The target was heat shock protein HspR, a MerR family transcriptional regulator from Candidatus Kryptonia.

Target sequence: MKPINERDPVFPISVVAERLGISEHTIRMYEREGLIIPYKKESGHRLFSQVDMERIECIKRTISEKKISIAGIRRLLALIPCWEIKGCEDDIKYSCPAYVDYERPCWLHKASLKGDCATNECRECPVYNSIKSCDELKELLKRYIEKSAI

Starting minibinder sequence: NSSDLYYLEKGEVPRYYVIKADGEVMAIIKLIETYKKDGVKVKGVMAVFNEDLTIEDIIYIENRKEFEKEVEKVKEKLREKFKEVELKELN

The predicted pose of the binder on its target:
Amino acid sequence: MKPINERDPVFPISVVAERLGISEHTIRMYEREGLIIPYKKESGHRLFSQVDMERIECIKRTISEKKISIAGIRRLLALIPCWEIKGCEDDIKYSCPAYVDYERPCWLHKASLKGDCATNECRECPVYNSIKSCDELKELLKRYIEKSAI
Amino acid sequence: NSSDLYYLEKGEVPRYYVIKADGEVMAIIKLIETYKKDGVKVKGVMAVFNEDLTIEDIIYIENRKEFEKEVEKVKEKLREKFKEVELKELN
């Protein structure tokens, strides 16, 4: 008998919806807007981990308590300096649509990405996983943006 | 600088700013400056933080006047609690 790891994608969308008190439609909307990337089986069936549920709960609280829209959260994620996290070479960085975009994070530009980003799994990428909690975004952005300026 | 030349050739220049209050970063701004024949267009987003690292607000910037106005609004609110409040561009 082995305990479930917090990153193991084992919960179907119906369980997540029940536990978090939101509709499956809302969870699909978060996915469509790029706020969450669930694990997908070959059948197309979505599974969520404990970490995924914590991320969804953080999104829900940000909307309800801070009155920030889904589009607002998406734009906040677009501030993530993915090129600093990935260590992109200049020719990749300066030609990348994510570098000059303030609307969408890099994983929503997937079809236009090149090199390693075109083929890697964004759900497993350090960029997507750089923010496990909405509350940590300030320190992330501060660290990477100020380091880039130095 | 080669990166500056690359951006000038593409016509789009991203710029980052922070608003600091007594040395603490309280807002981060990403602006995209688009250079056209009829002038420079500015669009972007400002994320405003609480002292406890949570998000206070996300403000959309549609032009340079709006950028200036929103920066002053945030600075004036921060001056109610902090002594030194400044806008600083990150290079």

All structures and binding effects described here were computed predictions, not experimental measurements.

## Candidate 1: position 25

What p.Val25Asp did was sharply reduce predicted binding. In the starting design, the first incumbent, Val25 on binder strand 2 lay against target Lys142 and made a backbone hydrogen bond to target Lys138. The variant could not be placed reliably, so its contacts offered no explanation. Aspartate's poor fit to β-strands may have outweighed any attraction to the lysines.

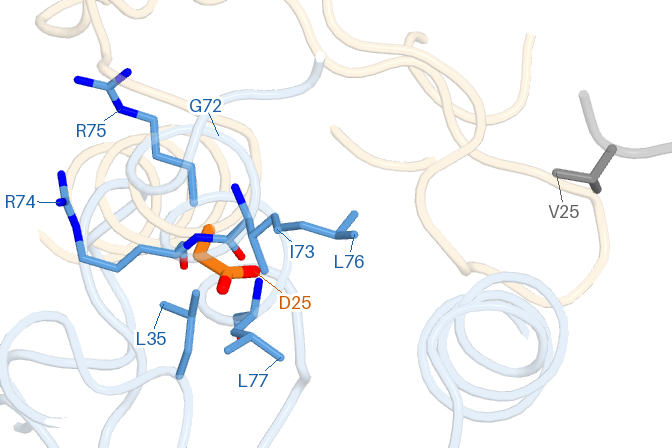
The p.Val25Asp variant laid onto the incumbent's pose, with the old side chain gray, the new one orange and target residues, including Gly72, Arg75 and Leu76, blue. Here and below, any dashes link polar atoms that lie close in one sampled model; a bond that most other predictions lack is treated as absent in the text.

## Candidate 2: position 32

For predicted binding to the target, p.Ile32Val was beneficial. Valine, smaller by a methylene group, preserved this strand 2 position's contacts with target Val100 and Tyr102. Nearby, binder Val45 reached target Arg75, while binder Tyr60 met target Tyr102 and lost its hydrogen bond to the backbone of target Gly72. The smaller side chain may have let the sheet settle differently. This candidate became the incumbent.

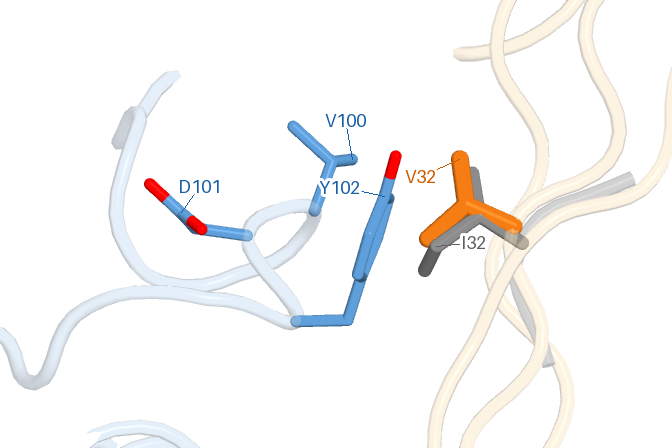
The p.Ile32Val replacement beside target Val100, Asp101 and Tyr102.

## Candidate 3: position 7

The p.Tyr7Gly mutant looked about level with the incumbent in predicted binding. Tyr7, in a binder loop, had rested against target Tyr94 and Tyr99, whereas glycine only grazed Tyr94. That aromatic contact apparently contributed little. The incumbent stayed.

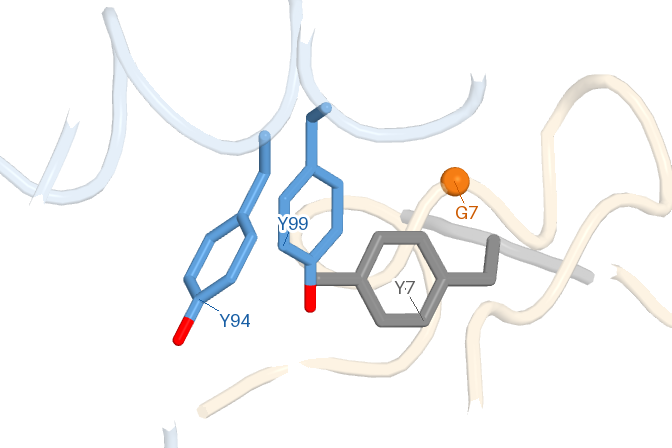
The p.Tyr7Gly replacement with target Tyr94 and Tyr99.

## Candidate 4: positions 45 and 60

For p.Val45Trp + p.Tyr60Glu, the computed verdict was much worse. On binder strand 3, tryptophan kept valine's contacts with target Arg75 and Tyr102, reached target Glu103 and hydrogen-bonded to the Tyr102 backbone. On strand 4, Tyr60 had leaned on the same Arg75 and Tyr102 and hydrogen-bonded to Glu103, but glutamate merely brushed Arg75.

Crowding by tryptophan, loss of the tyrosine ring or a new negative charge near target Glu103 could each have contributed. The pair was discarded.

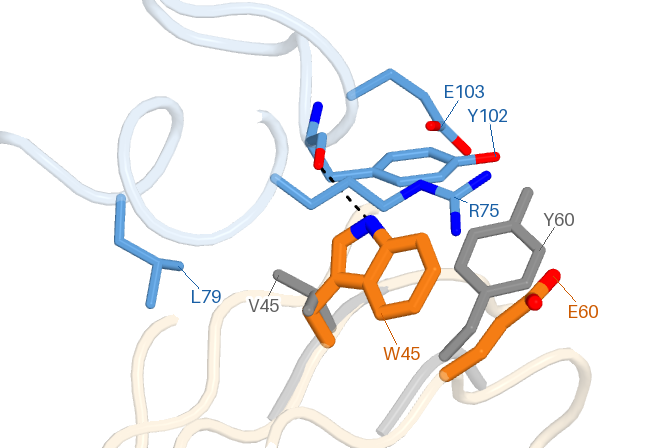
The p.Val45Trp + p.Tyr60Glu replacements among target Arg75, Leu79, Tyr102 and Glu103.

## Candidate 5: position 14

Introduced into this binder, p.Pro14Asn was a neutral change for predicted binding. Pro14 on strand 1 had touched target Tyr99 and Val100. Asparagine stayed against Tyr99 and hydrogen-bonded to its backbone, but left Val100. Binder Tyr16 and Lys30 gained hydrogen bonds to the backbones of target Leu79 and Ala78, respectively. The polar gains may only have offset the lost nonpolar contact, and proline was retained.

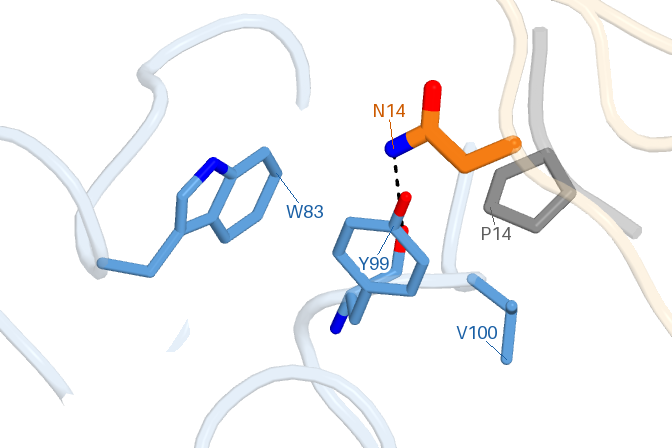
The p.Pro14Asn replacement near target Trp83, Tyr99 and Val100.

## Candidate 6: position 54

The p.Thr54Tyr replacement was best regarded as neutral for modelled binding. Thr54, in a binder loop, had scarcely reached target Lys66 and Asp135. Tyrosine made fuller contact with Asp135, and binder Glu56 formed a salt bridge with target Lys66. Contacts with charged groups compete with water, which may explain the lack of gain. The incumbent stood.

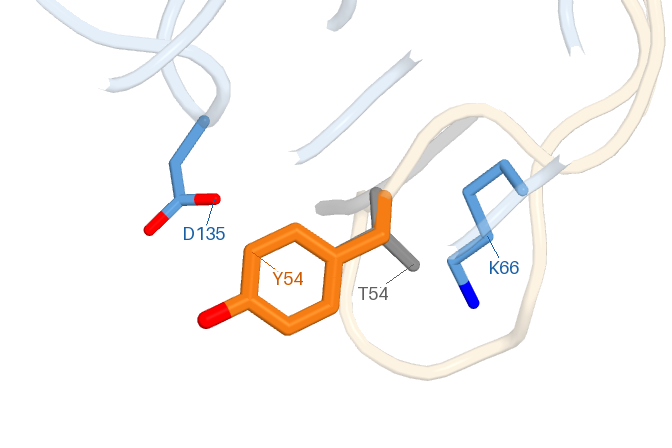
The p.Thr54Tyr replacement with target Lys66 and Asp135.

## Candidate 7: positions 20 and 25

What p.Lys20Tyr + p.Val25His did was leave predicted binding essentially as it was. Lys20 on binder strand 1 had no stable partner, while tyrosine hydrogen-bonded to target Glu146. Binder His25 also bonded to Glu146, touched target Lys142 and preserved valine's backbone hydrogen bond to target Lys138. Position 25 thus seemed not to require valine, at least in this pairing. Neither replacement was kept.

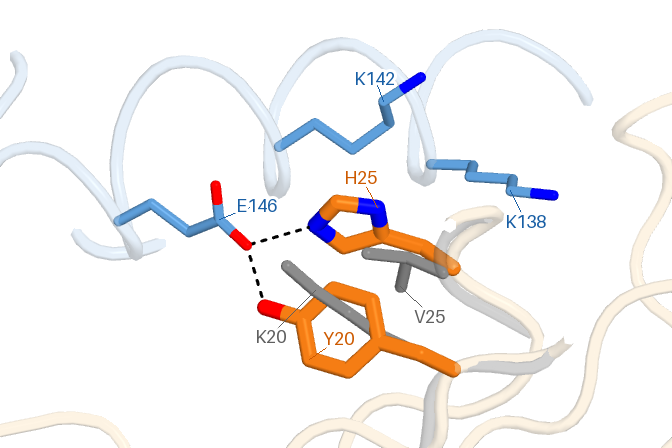
The p.Lys20Tyr + p.Val25His replacements beside target Lys138, Lys142 and Glu146.

## Candidate 8: positions 30 and 50

For binding to the target, p.Lys30Arg + p.Asn50Glu was predicted to be detrimental. Lys30 on binder strand 2 had lain along target Leu79 and hydrogen-bonded to the target backbone at Ala98, Tyr99 and Asp101. Arginine touched target Leu79 and Tyr102 but kept only the bond to Tyr99. In a binder loop, Glu50 made a backbone hydrogen bond to target Lys138, which asparagine had only skimmed.

Arginine's broad, flat tip probably fitted the clustered carbonyls less well than lysine's compact ammonium group, although its effect was not isolated. The pair was rejected.

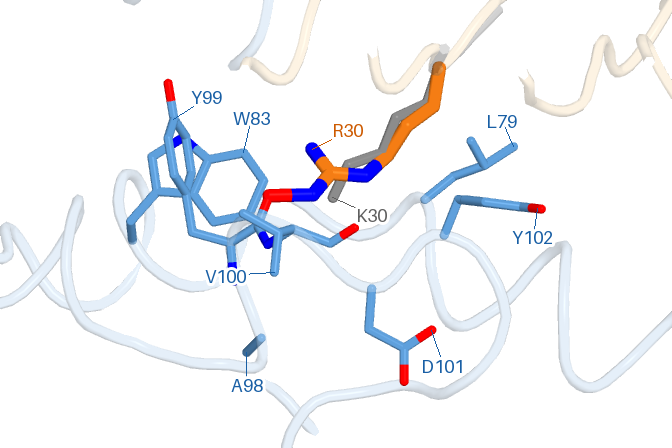
The p.Lys30Arg replacement among target residues including Leu79, Ala98, Tyr99, Asp101 and Tyr102.

## Candidate 9: positions 43 and 55

The p.Lys43Phe + p.Ile55Asp mutant looked like a step backward in the predictions. On binder strand 3, phenylalanine contacted target Tyr102, as lysine had. Loop residue Ile55 had nestled against target Ile68 and Leu76; aspartate kept Ile68, lost Leu76 and hydrogen-bonded to the backbone of target Ser69. Target Lys138 also lost its salt bridge with binder Glu24 and its bond to the binder's Val25 backbone.

Placing a charge on a hydrophobic patch was a plausible cause, though phenylalanine could have contributed. The incumbent remained.

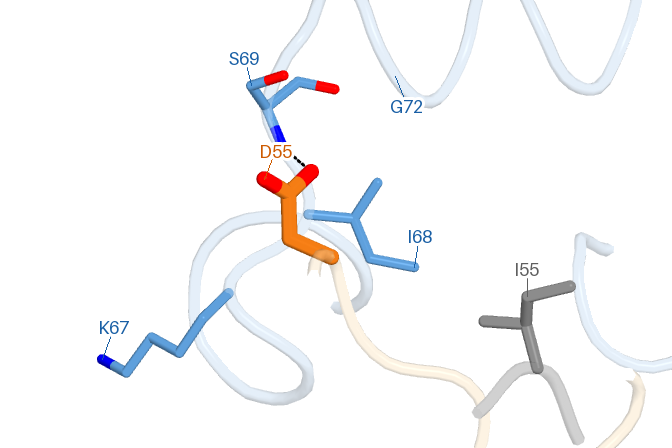
The p.Ile55Asp replacement, with the old binder laid onto the new pose, near target Lys67, Ile68, Ser69 and Gly72.

## Candidate 10: positions 53 and 58

For p.Leu53Asn + p.Ile58Val, the computed verdict was much better. Binder loop residue Leu53 had sat against target Glu139, whereas asparagine lay against target Lys138 and hydrogen-bonded to it. On strand 4, Val58 retained isoleucine's contacts with target Gly72 and Leu76 but released target Ile68. Binder Thr54 gained contact with target Asp135, and binder Ile55 made a backbone hydrogen bond to target Lys66.

A polar residue may have suited the charged surface better, and the smaller valine may have eased the loop's approach, but neither could be credited alone. Both entered the incumbent.

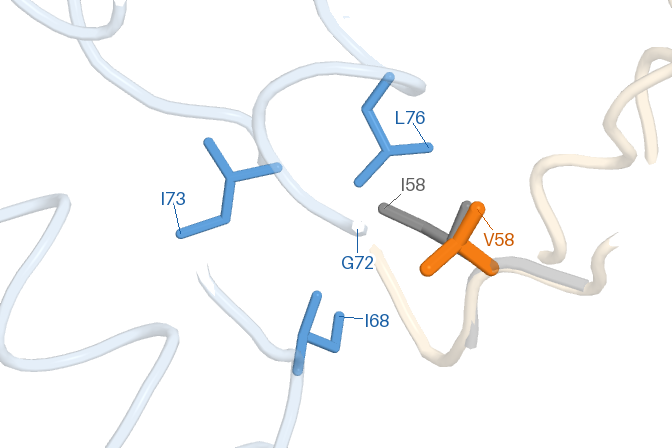
The p.Ile58Val replacement with target Ile68, Gly72, Ile73 and Leu76.

## Candidate 11: positions 12 and 14

Introduced into this binder, p.Glu12Ala + p.Pro14Met was an improvement for predicted binding. Both original strand 1 residues had contacted target Val100. Alanine hardly reached it, and methionine exchanged it for target Trp83 while keeping proline's contact with target Tyr99. Binder Lys30 left target Leu79 but gained a hydrogen bond to the backbone of target Ala78, and binder Val45 engaged target Arg75 and Tyr102.

Flexible, nonpolar methionine plausibly suited the aromatic rings, although removing the glutamate might also have helped. The pair was carried forward.

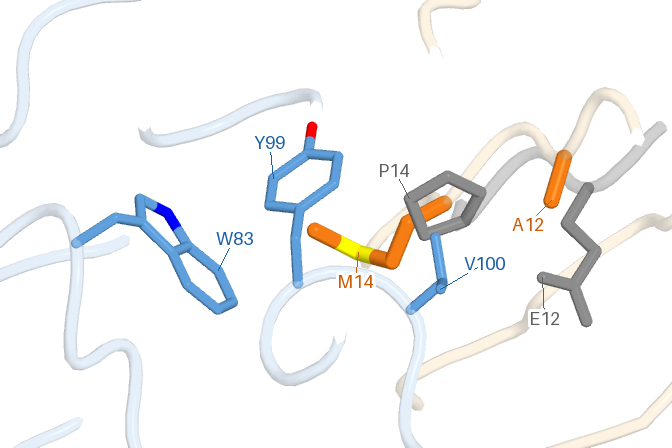
The p.Glu12Ala + p.Pro14Met replacements beside target Trp83, Tyr99 and Val100.

## Candidate 12: positions 8 and 90

The p.Leu8Lys + p.Leu90Met pair could be thought of as neutral for predicted binding. Both sites lay in binder loops. Lys8 reached target Tyr94 where leucine had made no lasting contact, and position 90 switched from target Ile145 to Glu146. These exchanges appeared minor or offsetting, and neither was adopted.

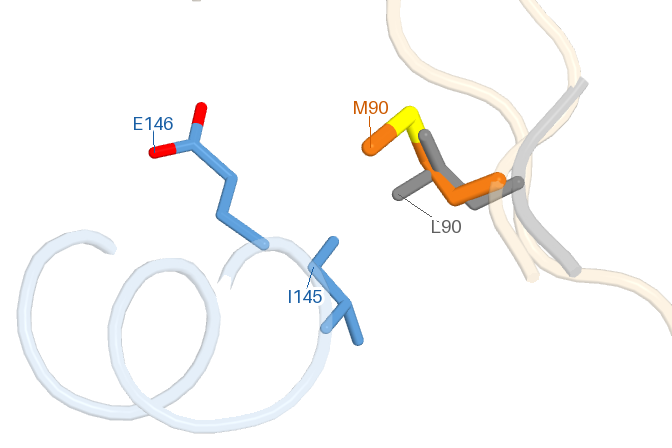
The p.Leu90Met replacement near target Ile145 and Glu146.

## Candidate 13: position 30

What p.Lys30Gln did was reduce predicted binding. The strand 2 lysine had donated hydrogen bonds to the target backbone at Ala78, Ala98, Tyr99 and Asp101. Glutamine made none of these and simply rested on target Leu79. Binder Tyr16 also lost its bond to the Leu79 backbone, and binder Glu62 its salt bridge with target Arg75. This single replacement suggested that a neutral amide could not stand in for the ammonium group. Lysine stayed.

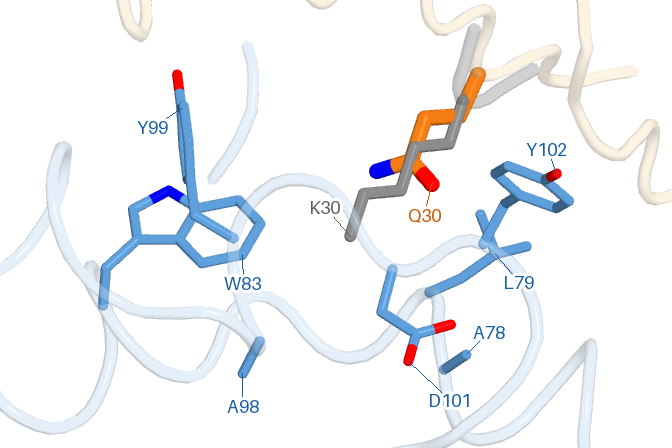
The p.Lys30Gln replacement among target residues including Ala78, Leu79, Ala98, Tyr99 and Asp101.

## Candidate 14: positions 7 and 60

For modelled binding to the target, p.Tyr7Phe + p.Tyr60Thr was neutral. In this background, neither ring at binder loop position 7 made a persistent contact. Tyr60 on strand 4 had covered target Gly72 and Arg75 and hydrogen-bonded to the Gly72 backbone, while threonine only glanced off Arg75.

The ring therefore seemed dispensable, hinting that glutamate's charge or tryptophan's bulk had hurt candidate 4, although the incumbent had changed since then. The pair was not kept.

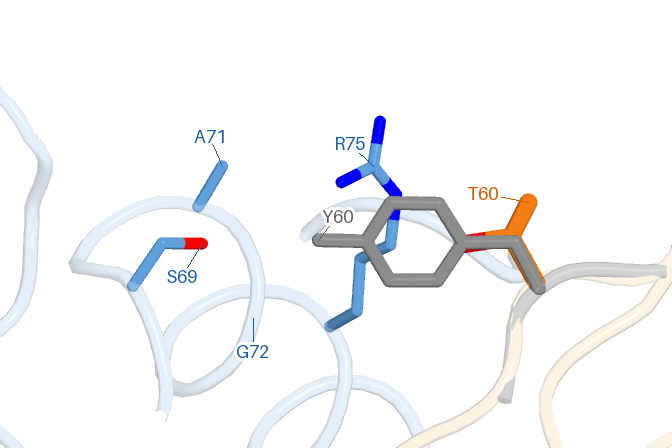
The p.Tyr60Thr replacement with target Ser69, Ala71, Gly72 and Arg75.

## Candidate 15: position 16

The p.Tyr16Phe mutant looked much like the incumbent in predicted binding. On binder strand 1, phenylalanine remained against target Trp83 but lost tyrosine's contact with target Ile145 and its hydrogen bond to the backbone of target Leu79. The salt bridge from binder Glu62 to target Arg75 also disappeared. Both polar links had been lost in candidate 13 too, suggesting that lysine's own bonds were what mattered there. The incumbent was unchanged.

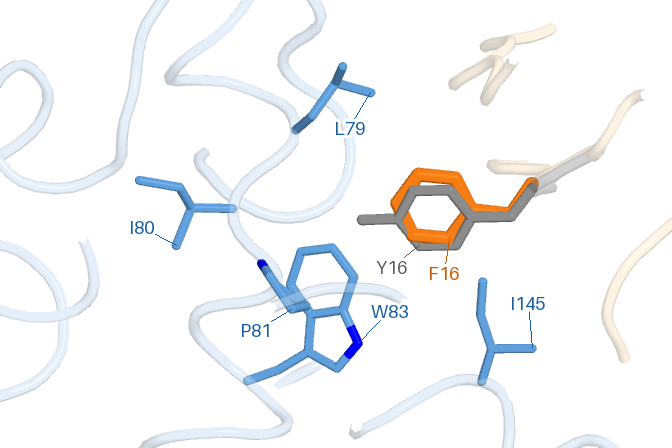
The p.Tyr16Phe replacement beside target Leu79, Ile80, Pro81, Trp83 and Ile145.

## The resulting design

The best design overall was candidate 11, carrying p.Glu12Ala + p.Pro14Met + p.Ile32Val + p.Leu53Asn + p.Ile58Val. It ranked far above the start in predicted binding, and its interface was modelled with confidence.

Final sequence: NSSDLYYLEKGAVMRYYVIKADGEVMAIIKLVETYKKDGVKVKGVMAVFNEDNTIEDVIYIENRKEFEKEVEKVKEKLREKFKEVELKELN

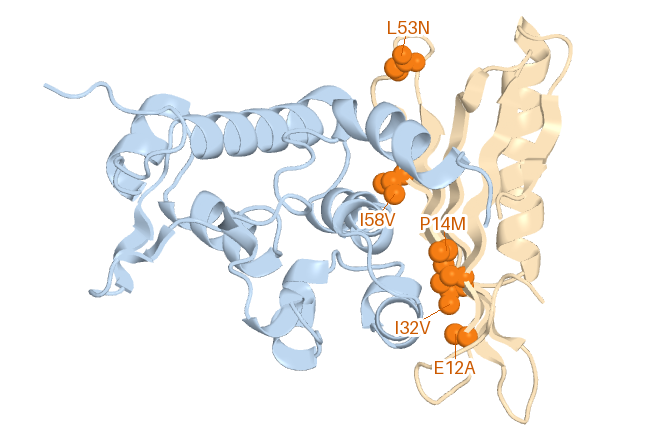
The final complex, with the target pale blue, the binder pale orange and the side chains that differ from the start as orange spheres.

## What the predictions favored

The clearest preference was for lysine at binder position 30, directed into the target's backbone carbonyls. Around it, the predictions favored moderately sized nonpolar side chains: Val32 against target Val100 and Tyr102, Met14 against target Trp83 and Tyr99, and Ile55 and Val58 against target Leu76. Target Lys138 was met by polar binder groups, namely Asn53, Glu24 and the backbone of residue 25. The support for Met14, Asn53, Ile55 and Val58 came from paired replacements. Glu24 was never varied, nor was binder Ile28, which lay against target Leu141 and Ile145.

Either tyrosine or phenylalanine served at binder position 16, and the rings at 7 and 60 appeared optional. The predictions argued against aspartate at 25 and glutamine at 30 and, less certainly because they came in pairs, against arginine at 30, aspartate at 55, and tryptophan at 45 combined with glutamate at 60.